Designing a minibinder against a Leptospira BrnT family toxin

The surface that the binder covered on this Leptospira BrnT family toxin was built mostly from strands, with part of a helix and nearby loops. It mixed hydrophobic side chains with acidic and basic ones. The binder was a helical protein of 91 residues.

Target: MILWDEAKNNKLKRERGVSFETVEQMILDRKITDIIDTPSGNHPGQESFVIKIQDQYYYVPFKIVDRDIILITIIPTRKLRRRYEK

Starting binder: NEEEEEEEEEEEVRTRSEDEEELETLEIIVEIFYELLKRNEEGAEELEDRVFRILARFADDEFLEEALKRMPPEQAEFIRRVIDRKRAEEQ

All structures and changes in binding were computed, and none was checked by experiment. Each mutant was compared with the parent, meaning the best design up to that point. Substitutions always refer to the binder.

The D19L, F63P mutant was scored as strongly detrimental to predicted binding. Binder position 19 only grazed target Arg67 before and after, and Pro63 lay against that arginine as Phe63 had. These contacts explained little, although proline, which lacks a backbone NH, may have disturbed helix 3.

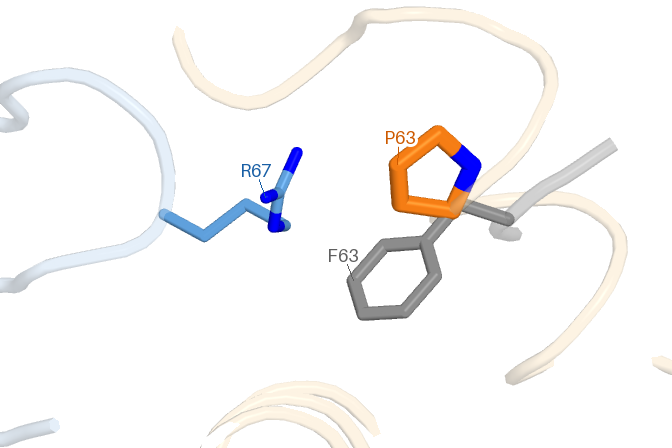
F63P is shown near target Arg67, with the old side chain gray, the new one orange and target residues blue. In every panel, a dashed line is a polar contact in that particular model; only those that persist from model to model count as bonds in the text.

As a variant of the parent, E22R, T25V was predicted to be a stronger binder. In helix 1, Glu22 had paired with target Arg67 while sitting near the negative Asp68; Arg22 paired with Asp68 instead and touched Met1 and Arg67. Val25 settled against target Ile2, which the more polar threonine had only brushed. Either change could have helped, and both were carried forward.

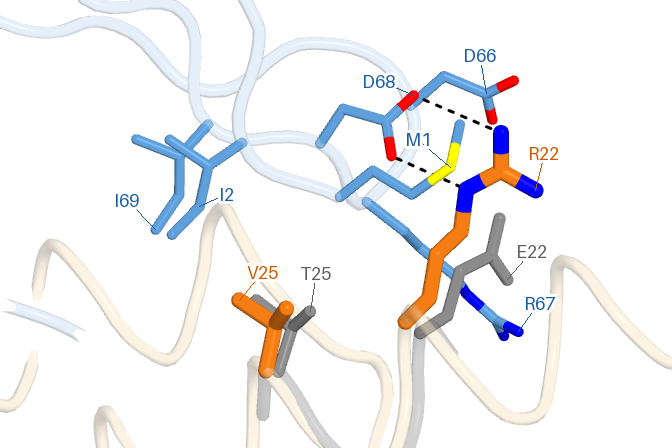
E22R and T25V are shown with target Met1, Ile2 and Asp66 through Ile69.

Grafting G43R and F58L onto the parent improved its predicted grip. Arg43, in a binder loop, formed a salt bridge to target Asp34, which glycine could not do. In helix 2, Leu58 kept phenylalanine's contacts with target Ile64, Arg67 and Ile69. Although contacts with target Ile27 and Asp37 were lost elsewhere, this mutant became the parent.

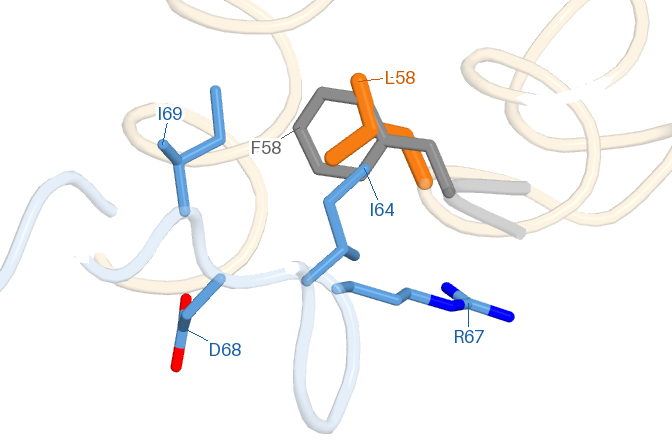
F58L is shown with target Ile64, Arg67, Asp68 and Ile69.

The computed verdict on L47E, I54V, both in helix 2, was detrimental. Leu47 had skimmed target Asp34 and Ile35, whereas the new glutamate found no lasting partner. Val54 still touched target Glu47. Binder Arg53 and Arg57 gained salt bridges, but the Arg43 bridge to target Asp34 disappeared, perhaps because of the added negative charge nearby.

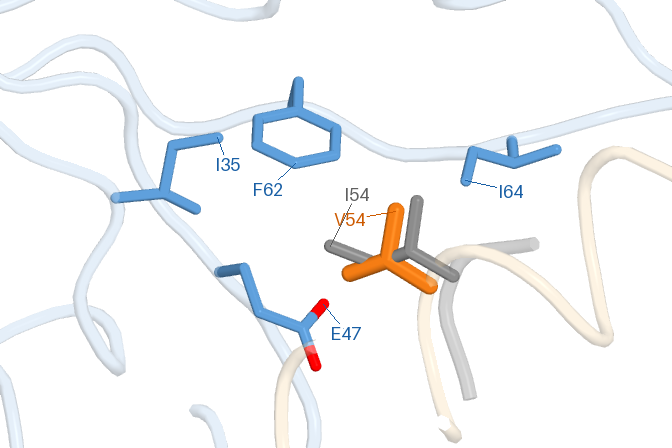
I54V is shown with target Ile35, Glu47, Phe62 and Ile64.

The I32L, L58V mutant was predicted to bind much more weakly than the parent. Binder Leu32, in helix 1, kept target Ile32 but lost Arg30. The shorter Val58 reached only target Ile64, giving up Arg67 and Ile69. Helix 1 also lost contact with target Phe49 and Ile27, suggesting that side-chain shape mattered even when hydrophobicity was preserved.

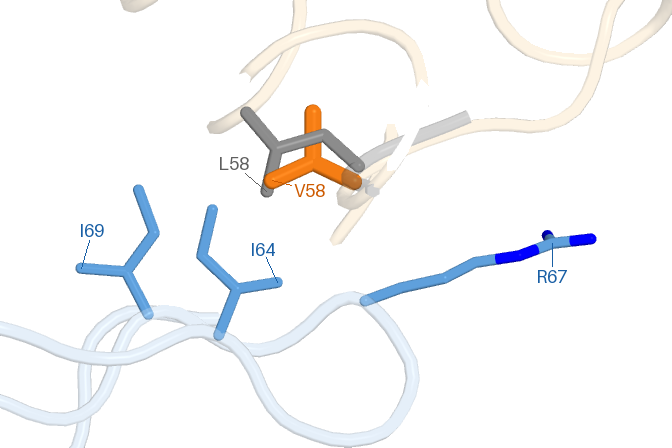
L58V is shown with target Ile64, Arg67 and Ile69.

Adding I29Y and F63E loosened the modelled grip. In helix 1, Tyr29 retained target Phe49 and Ile69 and added Ile27, while Glu63 turned a faint contact with Arg67 into a salt bridge. However, binder Val25 left target Ile2, and binder Leu36 left Asp34. The bulky ring may have shifted the helix.

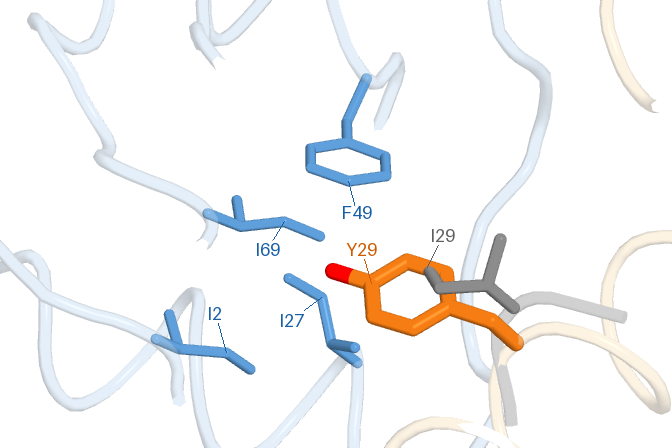
I29Y is shown with target Ile2, Ile27, Phe49 and Ile69.

The combination I28M, I54N, L58I, D60Q was scored as highly detrimental in the model. Met28 lost target Leu28, Ile58 held only target Ile64, and Gln60 gave up the salt bridge from loop residue Asp60 to target Arg67. Asn54 hydrogen-bonded to target Glu47 and touched Ile64, evidently without compensating. Isoleucine at 58, branched near the backbone like valine, seemed to lack leucine's reach.

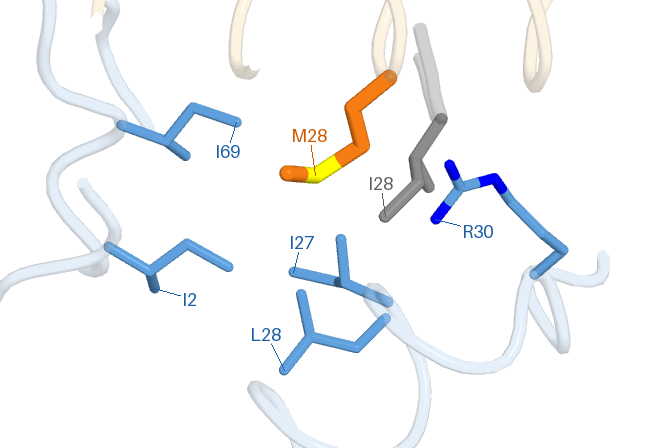
I28M is shown with target Ile2, Ile27, Leu28, Arg30 and Ile69.

Relative to the parent, R43M, L58D was a far weaker predicted binder. Neutral Met43 could not maintain the salt bridge to target Asp34. Asp58 lost target Arg67 and Ile69 and put a carboxylate against Ile64, probably a costly place to shield a charge from water.

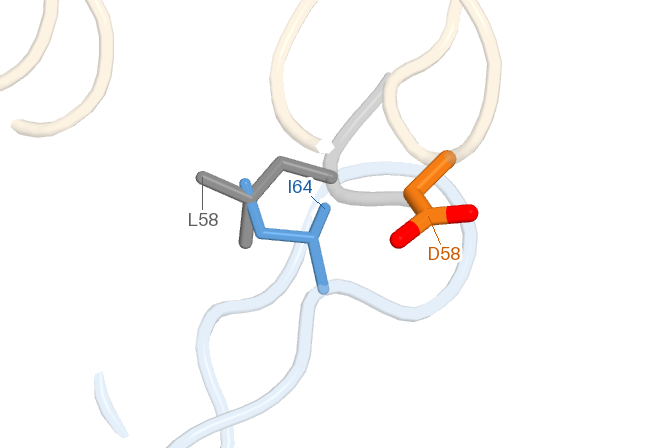
L58D is shown beside target Ile64, with the old binder laid onto the new pose.

Grafting E10G, R22D, I28A and E31Q onto helix 1 tightened the predicted grip. Asp22 traded the bridge to target Asp68 for one to Arg67 and hydrogen-bonded to the Met1 backbone, despite lying near Asp68's negative charge. Little Ala28 still met target Ile27, Leu28 and Arg30. Gln31 replaced a salt bridge to Arg30 with a hydrogen bond, and position 10 stayed off the interface.

Binder Asp19 and Glu27 also gained bridges to target Arg67 and Arg30, respectively, and Val25 reached Met1. The helix may have seated better, but no single substitution could be credited. All four entered the parent.

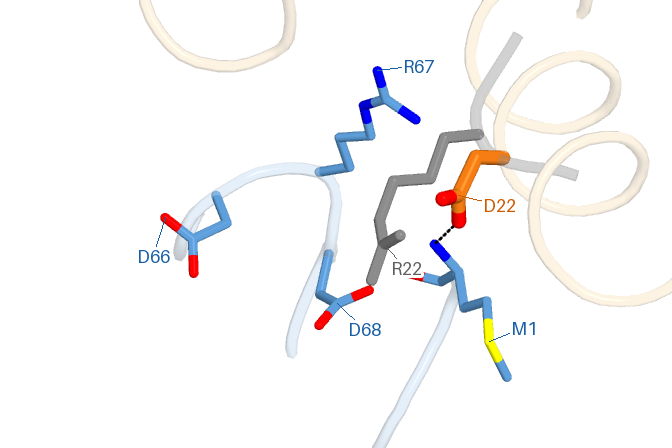
R22D is shown with target Met1, Asp66, Arg67 and Asp68.

The E21K, L64I mutant was scored as inconsequential for predicted binding and was not kept. Lys21 in helix 1 rested on target Met1 as glutamate had, suggesting that this contact was indifferent to charge. Binder position 64, in helix 3, engaged the target in neither form.

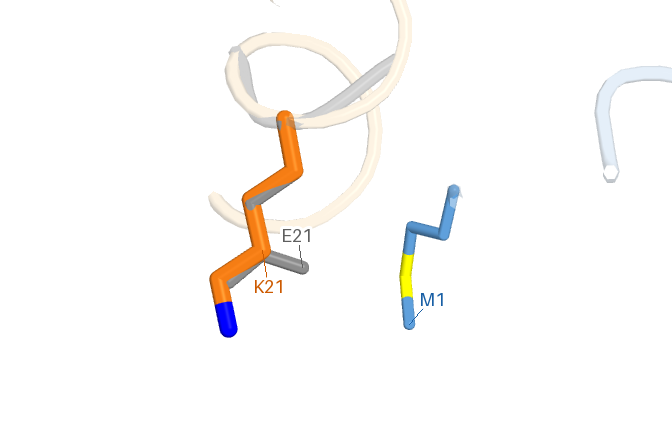
E21K is shown beside target Met1.

As a variant of the parent, D22F, A28W, L36V, F63R was expected to bind far less well. Phe22 still touched target Arg67 but lost the salt bridge and the Met1 hydrogen bond. Trp28 met target Ile2 and Leu28 while leaving Ile27 and Arg30, perhaps being too large for its site. Val36 lost target Ile35, and Arg63 brought a positive charge near Arg67.

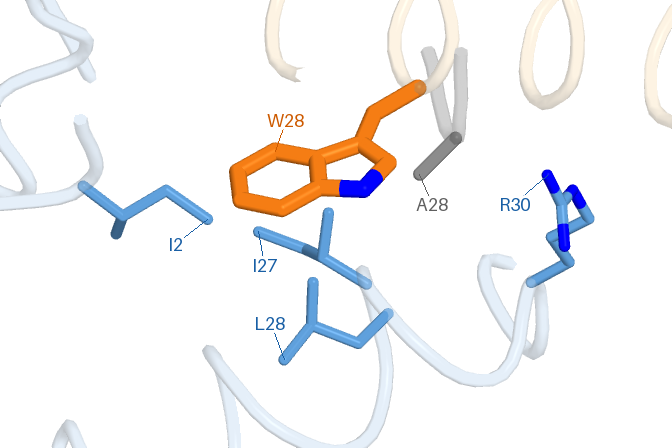
A28W is shown with target Ile2, Ile27, Leu28 and Arg30.

Introducing D22Y, V25F, F33I and E35D into helix 1 greatly loosened the computed grip. Tyr22 only skimmed target Met1 and Arg67, without aspartate's polar bonds, and Ile33 lost phenylalanine's contact with target Ile35. Binder position 35 had no partner either way. Phe25 kept valine's partners, target Met1, Ile2 and Ile69, but its bulk might explain why binder Ala28 left Ile27 and binder Ile29 left Phe49.

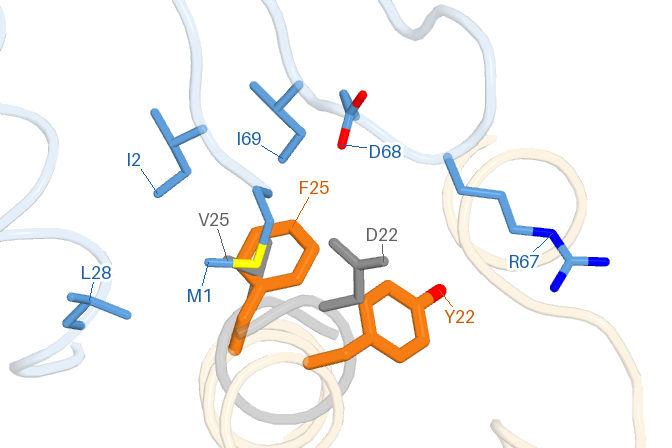
V25F and D22Y are shown with target Met1, Ile2, Leu28 and Arg67 through Ile69.

The predicted verdict on E11D, E66R was inconsequential, so the parent stayed. Position 11, early in helix 1, remained out of contact. Arg66 in helix 3 replaced an unengaged glutamate and came near target Arg67, apparently not near enough for repulsion to matter.

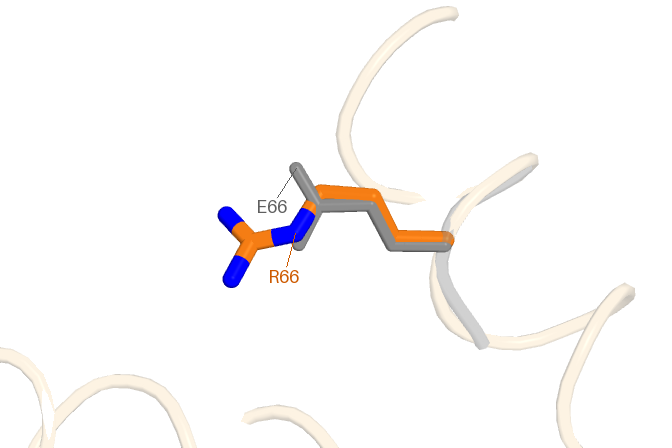
E66R is shown, with no target residue close enough to be drawn.

The E6L, E21K mutant was predicted to bind about as well as the parent and was set aside. Position 6 in helix 1 lay outside the interface before and after, and Lys21 again preserved the contact with target Met1.

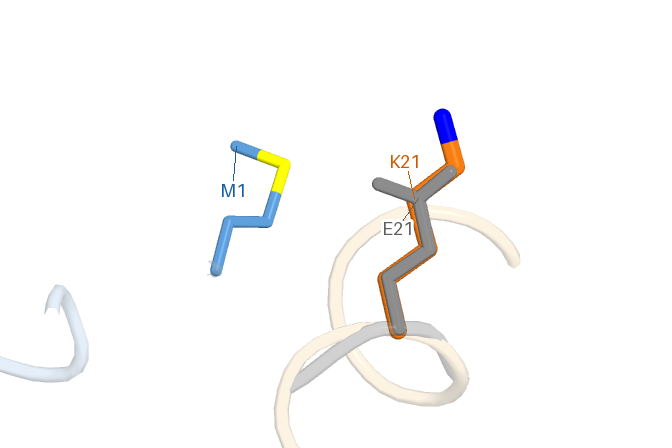
E21K is shown next to target Met1.

Grafting E11D and N40F onto the parent left its modelled grip essentially unchanged, and neither was kept. Asp11 again had no partner. Loop residue Phe40 reached target Tyr84, which asparagine had not, but this aromatic contact outside the main site brought no evident benefit.

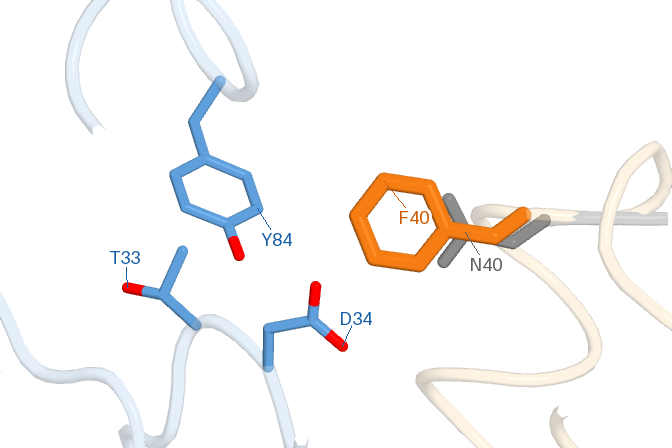
N40F is shown with target Thr33, Asp34 and Tyr84.

The D22M, I32Y, I54V, F63D mutant was scored as severely detrimental to predicted binding. Met22 lost all of aspartate's contacts, Val54 only brushed target Glu47 and Ile64, and Asp63 lost Arg67. Tyr32 gave up target Ile27 while gaining Ile35 and a hydrogen bond to the Asp34 backbone. The salt bridges from binder Asp19 and Glu27 also vanished, and a new one from binder Glu35 to target Arg30 did not rescue the mutant.

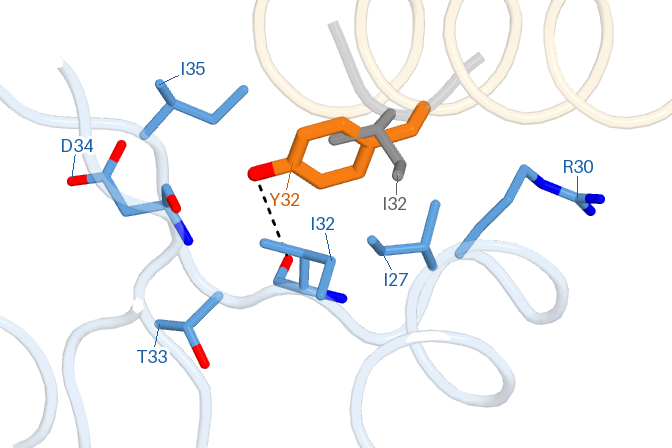
I32Y is shown with target Ile27, Arg30 and Ile32 through Ile35.

The best design overall carried E10G, E22D, T25V, I28A, E31Q, G43R and F58L. Its predicted binding was far better than that of the start, and its interface was modelled with confidence.

Final binder: NEEEEEEEEGEEVRTRSEDEEDLEVLEAIVQIFYELLKRNEERAEELEDRVFRILARLADDEFLEEALKRMPPEQAEFIRRVIDRKRAEEQ

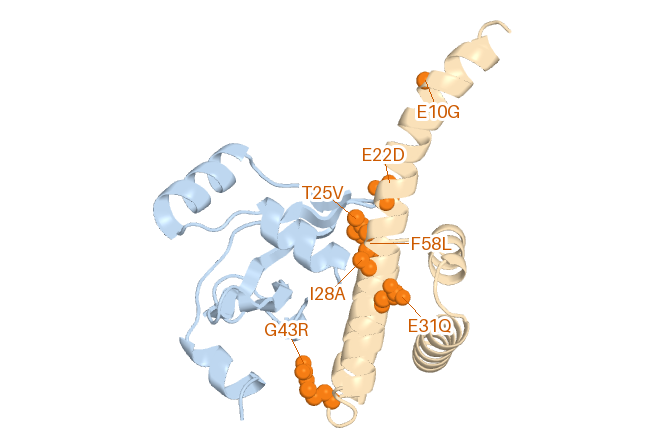
The final complex is shown with the target pale blue, the binder pale orange and side chains that differ from the start as orange spheres.

Because substitutions always came in groups, the preferences at individual positions remained inferences. The predictions favored a closely fitted hydrophobic face on helix 1: binder Val25 against target Met1, Ile2 and Ile69, Ala28 against Ile27 and Leu28, Ile29 against Phe49 and Ile69, Ile32 against Ile27 and Ile32, and Phe33 and Leu36 against Ile35. In helix 2 they favored isoleucine at 54, and at 58 a hydrophobic side chain, such as leucine, that spanned target Ile64, Arg67 and Ile69.

Around this core, the favored design matched the target's charges. Binder Asp19 and Asp22 paired with target Arg67, which Phe63 also touched, although arginine at 22 had been workable by pairing with Asp68. Binder Glu27 and Gln31 engaged target Arg30. Binder Arg43, Arg50 and Arg53 met the acidic patch of Asp34, Asp37 and Glu47, while Arg39 and Arg50 bonded to the target backbone.

The predictions argued against large aromatics at binder positions 25, 28, 29 and 32, uncharged bulky residues at 22, valine, isoleucine or aspartate at 58, and proline or charged residues at 63. Changes tried at positions 6, 11, 21, 40, 64 and 66 made little computed difference.